# Reviewing an antibody Fv against a DUF393 domain protein from Sulfobacillus

The target was a DUF393 domain-containing protein from the bacterium Sulfobacillus, and the binder was an antibody Fv, a paired heavy chain (HC) and light chain (LC). Every structure and every verdict on binding here was computed; none was measured in an experiment.

Target sequence: MENDSSIVVFYDEDCPACQIAVKQWKGCDEDKQLTFTSCRMPQSQQIVGDKAVDEIHVVRQGTVYSGVAALLEIYRRLPRLRYILWILLVARALGLADPLYRWFAKNRMVLGQLVK

Starting design: VH: EVQLVESGPALVKPTQTLTLTCSFSGFSLTKSGVLISWIRQPPGKALEWLALIDVTTNNKYITYSSSLKTRLTISKDTSKSQVVLTMTNMDPVDTATYYCAREEVDRDNYAWYLGLWGRGTLVTVSS VL: QPVLTQPPSASGTPGQRVTISCSGSSSIDIYHYVSWYQQVPGTAPKLLIYGSSYRPSGVPDRFSGSKSATSASLAISGLQSEDEADYYCAALLGSPNGVVVFGGGTKLTVL

In silico complex, binder last:
């Protein structure tokens, strides 16, 4: 029934920057490949654990991806945002993806206020 | 052997507080986690989910039905392998069979379900 | 409060295929997972289908499930007299976060 390209995105619903990102992803998910759920639900904690509030997590076919790897899984399924996938791949090749992701994750509440 | 057993009073007067206990055994705490829910069913009516508690971690994850949140309290006693539901200010419309159930997660299919149910206990609220 | 809508009743004759629908209200965002439960009168509900389409061990393969963006269906092929029961769908909500909602139930009569 479900195809092997479908993923479940676990995000922090209390994070304004994350909420903005999820809204964008939902709007671009034309093939309905992404299912979104809060990492703060007890049911989600059984899959991704307590650390899921620190960075984004994605589950595909039982495998858990986090941080930059999770973002790559998301953007691979969003053709209209393919340029972001390329930016992430280049950043990872240059060794910059993890430091930038950690900086954004650490500052996500402040950045969410600025983007409002 | 995995099982859940509900216990509590069969009769409660209006305005009294109902206390129900779910006793559980045989669970693997390291595989699927242990999330215990309460569900009720008035005679001849649909199932209504009430509350959930995670009994497997030091962090207390608790969720309540939005409509009944002010009347419900769920807690655990891990030394007795029990979950307790308290519902205040009972009314005749709260007459129902009350079930406890284990919520389960299938990581391979990323699916959630209620896989194990107790037999239920009928609570009648009558003056 | 979010709502899952099921037909209140369904019927069929032995050997037929019967489908029971479950649809979400337009005012809610509930499409994570749908599970189906069978309740024989006087007993506790029993899991039939989870993840919208997966069948646990011990459930006959004549029970199947499917979903779309806002709805799910339970199908029973080769209908048997013991399939006469109440059937409920359930979903986990993202808002309110972590709340479970049941459909109103469908009473299946085997003629």
């Amino acid at each position: 029934m479900e195809n092997d390209s479908s993923i479940v995105v676990f995000y922090d619903e209390d994070c304004p920057a994350c909420q903005i990102a999820v809204k964008q992803w939902k709007g671009c998910d034309e093939d309905k490949q992404l299912t979104f759920t809060s990492c703060r639900m007890p049911q989600s904690q059984q899959i991704v654990g307590d650390k899921a509030v620190d960075e984004i997590h994605v589950v595909r076919q039982g495998t858990v991806y986090s941080g930059v790897a999770a973002l790559l899984e998301i953007y691979r399924r969003l053709p209209r945002l393919r340029y972001i996938l390329w930016i992430l791949l280049v950043a990872r090749a240059l060794g910059l993806a993890d430091p930038l992701y950690r900086w954004f994750a650490k500052n996500r509440m402040v950045l969410g206020q600025l983007v409002k | 052997e995995v099982q859940l057993v509900e216990s509590g009073p069969a009769l409660v007067k209006p305005t009294q507080t109902l206390t129900l206990t779910c006793s559980f055994s045989g669970f693997s705490l390291t595989k699927s986690g242990v999330l215990i829910s309460w569900i009720r069913q008035p005679p001849g009516k649909a199932l209504e989910w009430l509350a959930l508690i995670d009994v497997t971690t030091n962090n207390k994850y608790i969720t309540y039905s939005s409509s009944l949140k002010t009347r419900l309290t769920i807690s655990k006693d891990t030394s007795k392998s029990q979950v307790v539901l308290t519902m205040t200010n009972m009314d005749p419309v709260d007459t129902a069979t009350y079930y406890c159930a284990r919520e389960e997660v299938d990581r391979d299919n990323y699916a959630w379900y209620l896989g194990l149910w107790g037999r239920g206990t009928l609570v009648t609220v009558s003056s | 409060q979010p709502v899952l809508t099921q037909p209140p009743s369904a019927s069929g004759t032995p050997g037929q295929r019967v489908t029971i629908s479950c649809s979400g209200s337009s005012s809610i965002d509930i499409y994570h997972y749908v599970s189906w439960y069978q309740q024989v009168p006087g007993t506790a509900p029993k899991l039939l289908i989870y993840g919208s389409s997966y069948r646990p061990s011990g459930v006959p393969d004549r029970f199947s499930g499917s979903k779309s963006a806002t709805s799910a269906s339970l199908a029973i092929s080769g209908l048997q007299s013991e399939d006469e029961a109440d059937y409920y769908c359930a979903a986990l909500l993202g808002s309110p976060n972590g709340v479970v909602v049941f459909g109103g139930g469908t009473k299946l009569t085997v003629l």

Binder residues carry the prefix HC or LC and are numbered sequentially along each chain; residues without a prefix belong to the target. The site centered on a polar helix, P42 to I47, with M41 in the loop before it and strands bearing V8, T35 and T37 alongside. In the starting model, HC L35, L52 and Y61 covered the P42 end, HC V105 and R107 reached I47, and HC Y110 rested on V8. The light chain contributed H32 against the strands, L92 and N97 near M41, and D29 in a salt bridge with K26. This was the first baseline, and each design below mutated whichever baseline was current.

## 1. HC Y110->N with LC G51->H

HC Y110, in CDR-H3, packed its ring on V8. LC G51, in CDR-L2, had no steady contact with the target. The mutations made the first residue small and polar and gave the second an imidazole side chain.

The design ranked worse than the baseline, which was kept. The model could not place the mutated complex reliably, so no new contacts can be read. Asparagine probably offered too little greasy surface for V8, though the pair was not separated.

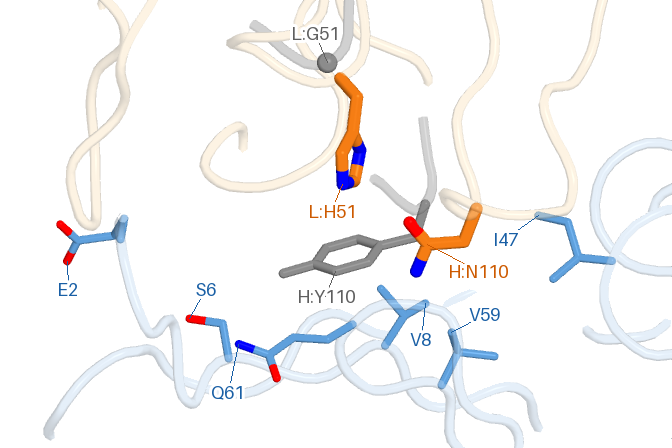
HC Y110->N and LC G51->H, with old side chains in gray, new ones in orange and target residues, including V8, I47 and V59, in blue. In every panel, a dashed line is a polar contact in that particular model; the description keeps to bonds found in a majority of the models.

## 2. LC D29->Q with LC G98->M

LC D29, in CDR-L1, formed the salt bridge with K26; glutamine is similar in shape but neutral. LC G98, in CDR-L3, only grazed M41 and Q43, and methionine gave it a long, flexible side chain.

Predicted binding was weaker, and the baseline stood. Again there was no dependable pose. One possible reason is that methionine crowded a spot where glycine had taken up almost no room.

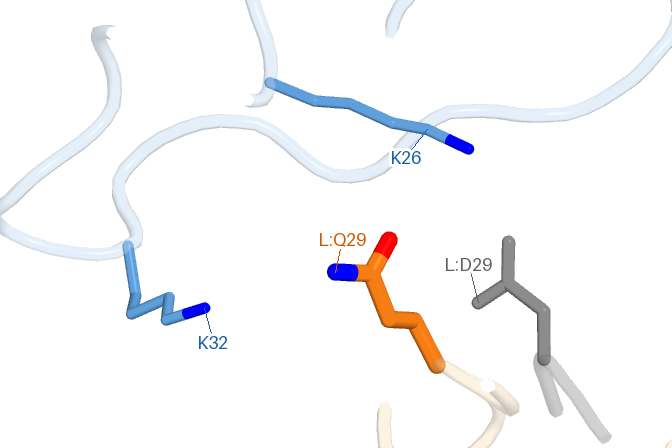
LC D29->Q laid onto the earlier design's pose, near target residues K26 and K32.

## 3. HC V105->F with HC Y110->N

Both mutations fell in CDR-H3. HC V105 packed on Q46 and I47, and phenylalanine enlarged it. HC Y110, on V8, again became asparagine.

By the model, this design was less likely to bind than the baseline, which did not change. Its pose was too uncertain to interpret. The loss of aromatic surface over V8 is a plausible cause, but the larger residue at 105 may have contributed.

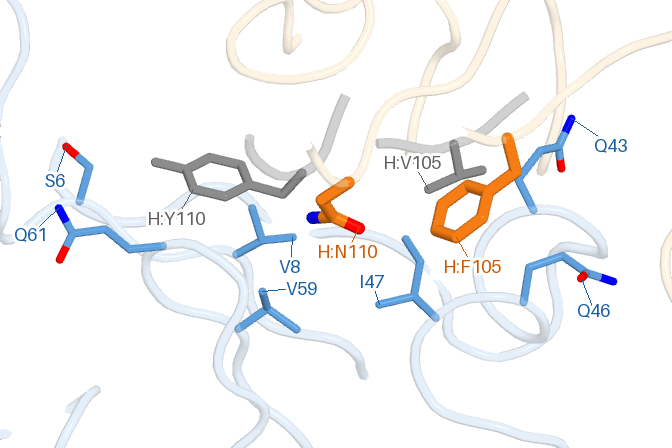
HC V105->F and HC Y110->N, with target residues V8, Q46 and I47 among those drawn.

## 4. HC S32->I with HC L35->I

These neighbors sat in CDR-H1. HC S32 had no steady target contact, while HC L35 packed on P42, Q43 and Q46. Both became isoleucine, which swapped a polar residue for a greasy one at 32 and changed only the side chain's shape at 35.

The design was inferior by the score, so the baseline remained. With no trustworthy pose, the contacts cannot say which mutation mattered or why.

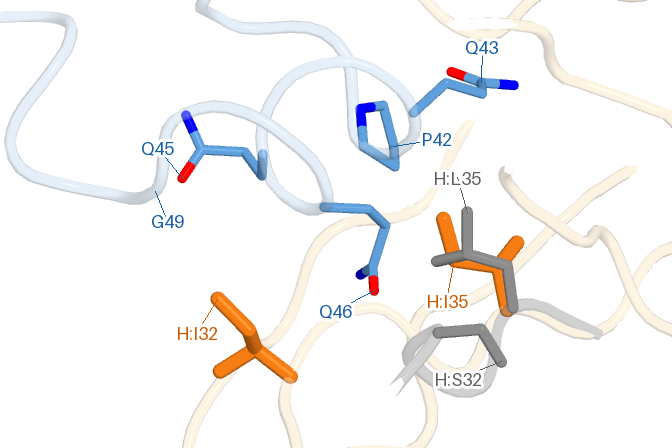
HC S32->I and HC L35->I laid onto the earlier design's pose, near target residues P42, Q43 and Q46.

## 5. HC L52->T with LC G98->L

HC L52, in CDR-H2, packed on P42; threonine is shorter and more polar. LC G98, which brushed M41 and Q43, became a branched, greasy leucine.

This combination was predicted to bind more weakly, and the baseline was retained. The model again settled on no clear arrangement. Threonine likely covered P42 less well, although leucine at LC 98 could equally have done harm.

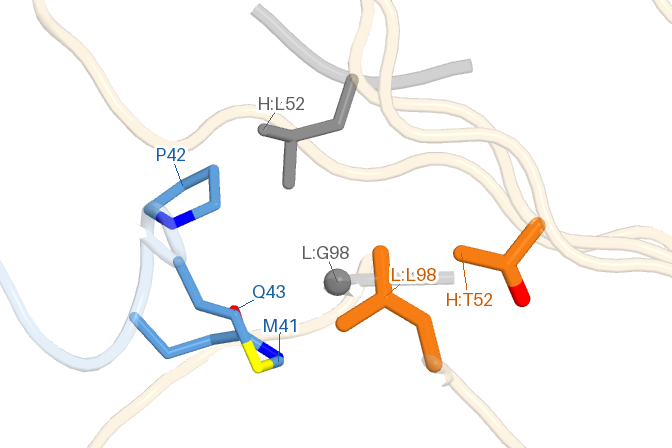
HC L52->T and LC G98->L, near target residues M41, P42 and Q43.

## 6. LC H32->N with LC N97->R

LC H32, in CDR-L1, packed on T35 and T37. LC N97, in CDR-L3, packed on M41. The first mutation shortened its side chain; the second added length and positive charge.

The design ranked level with the baseline, which was not replaced. LC R97 kept M41 and gained salt bridges with E13 and D14, as its charge would suggest, while LC N32 lost steady contact. The pose also shifted, costing HC R107 a hydrogen bond to the backbone of I47. Gains and losses may simply have offset each other.

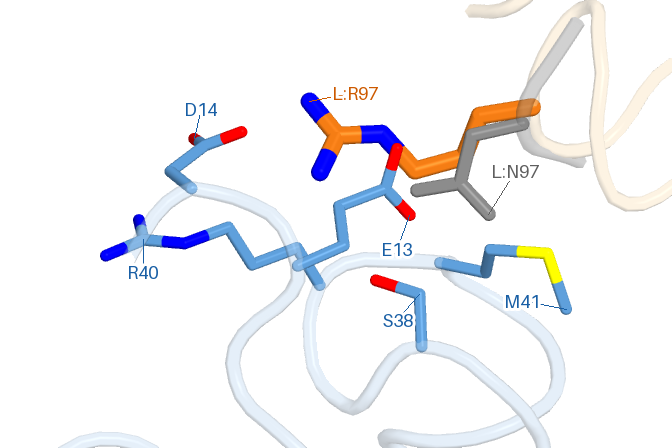
LC N97->R, near target residues E13, D14 and M41.

## 7. HC L35->V with LC H32->F

HC L35 packed on P42, Q43 and Q46, and valine trimmed it. LC H32, on T35 and T37, became a fully nonpolar ring.

Predicted binding was essentially unchanged, so the baseline carried on. HC V35 held only P42, as its smaller size would suggest, while LC F32 moved to Q43 and I47. In the shifted pose, HC Y110 also reached I47, but the salt bridge from LC D29 to K26 disappeared.

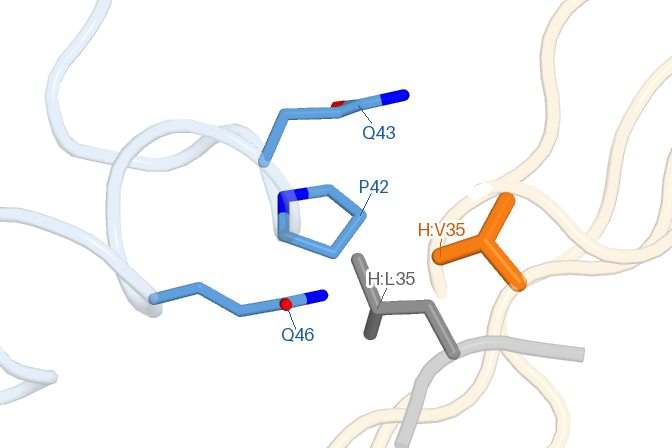
HC L35->V, near target residues P42, Q43 and Q46.

## 8. LC Y54->W with LC G98->R

LC Y54, in CDR-L2, barely met E2, and tryptophan made its ring system larger. LC G98, lightly touching M41 and Q43, became a long, charged arginine.

The model put this design below the baseline, which stayed in place. No confident contacts emerged. Arginine's bulk may have been hard to fit at LC 98, but the tryptophan cannot be cleared.

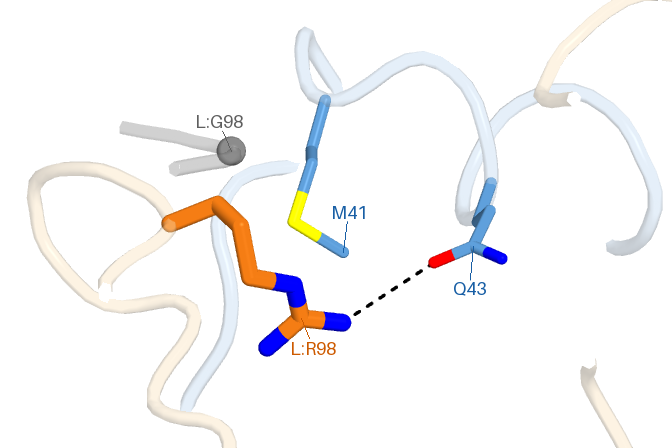
LC G98->R, near target residues M41 and Q43.

## 9. HC D108->Y with HC Y110->F

Both residues lay in CDR-H3. HC D108 skimmed Q61 and G62, and tyrosine replaced its charge with a large aromatic side chain. HC Y110 packed on V8, and phenylalanine kept the ring but dropped the hydroxyl.

The design ranked far better and became the new baseline. HC F110 now packed on V8, F10, T37, M41, Q43, S44 and I47, while HC Y108 packed on Q61 and hydrogen-bonded to it. More aromatic surface in the interface probably helped, but the two mutations were never tested apart.

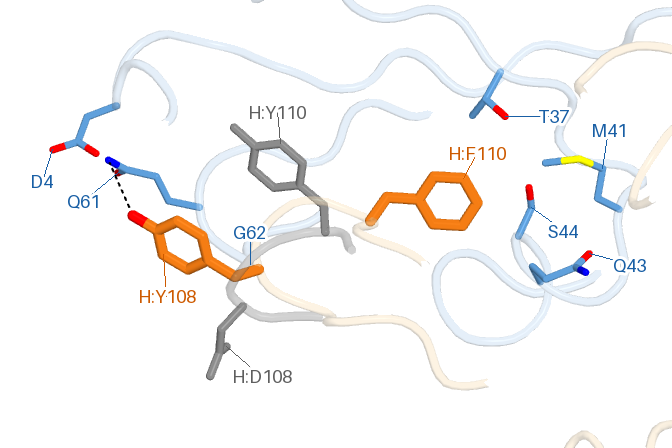
HC D108->Y and HC Y110->F, with target residues T37, M41, Q43 and Q61 among those drawn.

## 10. LC L93->N with LC G94->N

These CDR-L3 neighbors sat at the edge of the site, LC L93 brushing M41 and LC G94 brushing E13. Both became polar asparagine.

This design was predicted to bind more tightly than the baseline and took its place. The new residues made little contact themselves: LC N93 still only brushed M41, and LC N94 had no steady partner. Elsewhere the pose shifted, bringing HC F110 onto V59 and HC R107 onto V64. The direct contacts do not explain the gain.

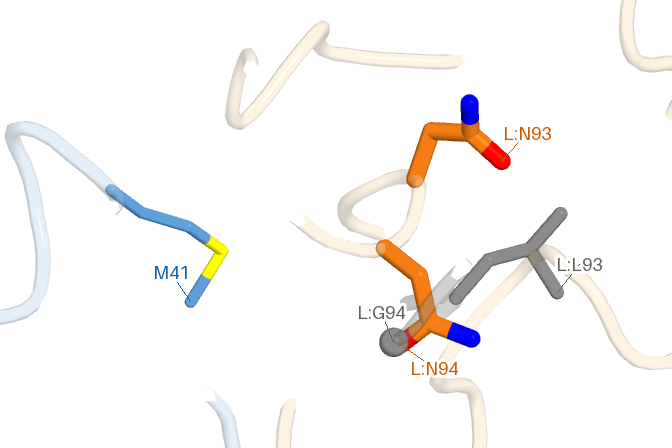
LC L93->N and LC G94->N, near target residue M41.

## 11. HC L52->F with LC Y31->D

HC L52 packed on P42, and phenylalanine was a larger greasy replacement. LC Y31, in CDR-L1, hydrogen-bonded to E2 and packed on T35; aspartate removed the ring and added negative charge.

The design was far less likely to bind, by the model, and the baseline held. HC F52 still packed on P42, but LC D31 lost E2 and scarcely met T35. Placing a negative charge near acidic E2 was probably unfavorable.

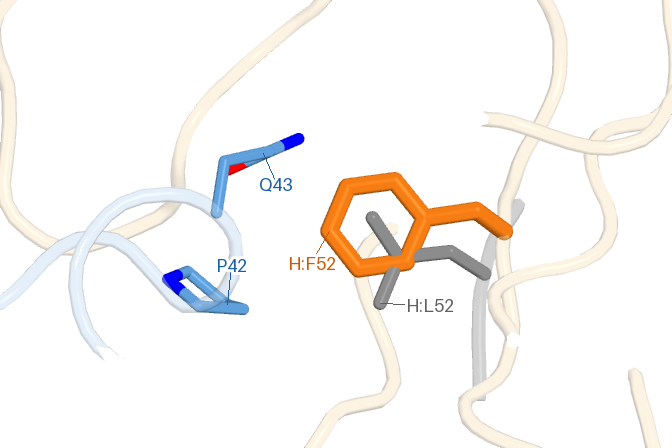
HC L52->F, near target residues P42 and Q43.

## 12. HC Y61->I with HC F110->R

HC Y61, in CDR-H2, packed on P42 and Q45 and hydrogen-bonded to Q45. HC F110 packed on V8, F10, I47 and V59. Isoleucine removed a polar aromatic group, and arginine put a charge among nonpolar residues.

Predicted binding was much weaker, leaving the baseline as it was. HC I61 kept only P42. HC R110 formed a salt bridge with E2 and still packed on V8, but lost F10, I47 and V59. That new charge pair likely did not repay the lost greasy contact.

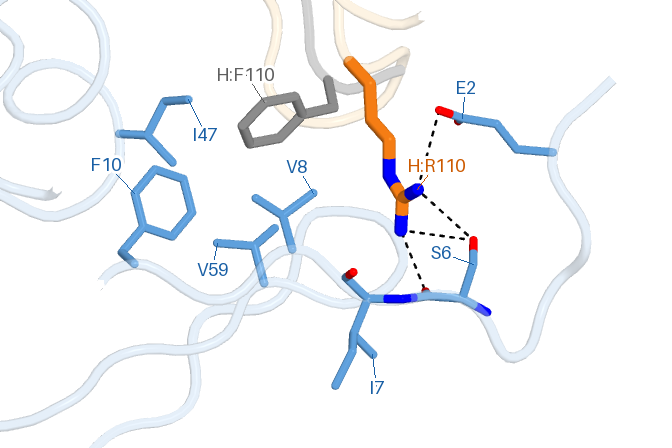
HC F110->R, with target residues E2, V8, F10, I47 and V59 among those drawn.

## 13. HC T56->G with HC Y108->E

HC T56, in CDR-H2, had no steady target contact, and glycine removed its side chain. HC Y108 packed on Q61, and glutamate exchanged its ring for a negative charge.

The design scored as inferior, and the baseline was unchanged. HC G56 remained without a partner, while HC E108 barely reached Q61 and G62. The missing aromatic surface at 108 is the likelier explanation, though not an isolated one.

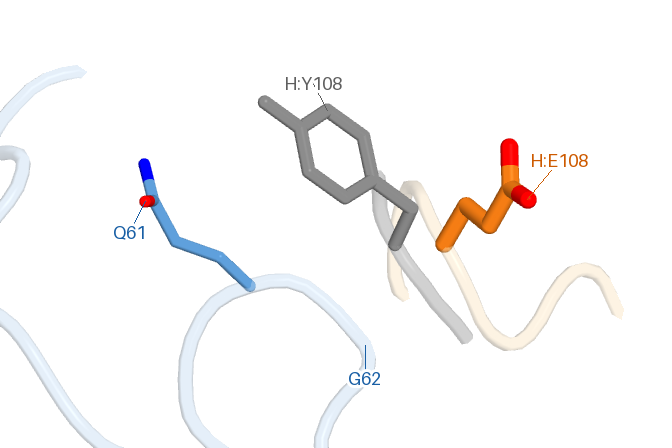
HC Y108->E, near target residues Q61 and G62.

## 14. LC D29->E with LC Y54->F

In the current baseline, LC D29 only grazed F36 and T37, and LC Y54 had no steady contact. Glutamate lengthened the acidic side chain; phenylalanine removed the tyrosine hydroxyl.

The design ranked far worse, so the baseline survived. LC E29 did gain a salt bridge with K26, as opposite charges allow, and LC F54 still touched nothing steadily. Meanwhile HC F110 lost V59 and HC R107 lost V64. These changes do not clearly account for so large a drop.

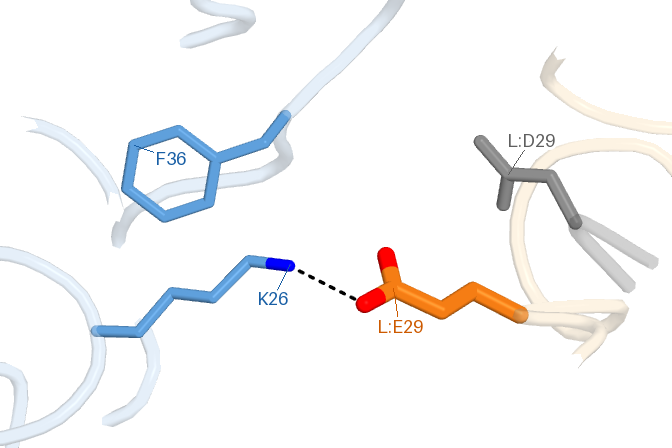
LC D29->E, with the old binder laid onto the new pose, near target residues K26 and F36.

## The resulting design

The best design was the one from section 10, combining HC D108->Y, HC Y110->F, LC L93->N and LC G94->N. It ranked far better than the starting design, with a predicted interface of moderate confidence.

Final design: VH: EVQLVESGPALVKPTQTLTLTCSFSGFSLTKSGVLISWIRQPPGKALEWLALIDVTTNNKYITYSSSLKTRLTISKDTSKSQVVLTMTNMDPVDTATYYCAREEVDRYNFAWYLGLWGRGTLVTVSS VL: QPVLTQPPSASGTPGQRVTISCSGSSSIDIYHYVSWYQQVPGTAPKLLIYGSSYRPSGVPDRFSGSKSATSASLAISGLQSEDEADYYCAALNNSPNGVVVFGGGTKLTVL

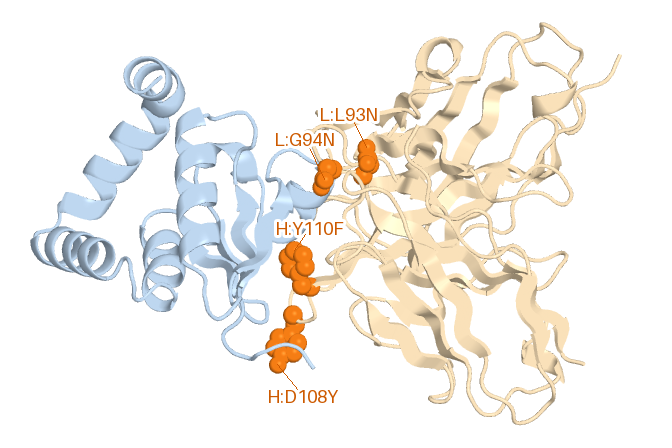
The whole final complex, with the target in pale blue, the binder in pale orange and the side chains changed from the start as orange spheres.

## What this target wants from a binder

The predictions favor a greasy aromatic at HC 110, facing V8, F10, I47 and V59. Phenylalanine was in the best design, while asparagine and arginine appeared only in weaker ones. Tyrosine at HC 108, against Q61, looks preferable to an acid. Both lessons come from paired mutations, so neither residue's share is known.

Around the helix, leucine at HC 35 and HC 52 and tyrosine at HC 61 are sensible residues to keep. Valine at HC 35 was tolerated alongside a light chain change, but no replacement tested at HC 52 or 61 came out ahead. On the light chain, tyrosine at 31 suits E2 and T35, and an acid there is best avoided. Position 32 appears more forgiving.

Glycine at LC 98 is worth preserving: its backbone hydrogen-bonded to Q43 in the final model, and every design with a larger residue there ranked worse, always with a second mutation present. A new salt bridge should not be taken as a gain in itself, since those to E2 and K26 appeared in designs predicted to be far weaker. Finally, the asparagines at LC 93 and 94 merit keeping, though their benefit remains unexplained.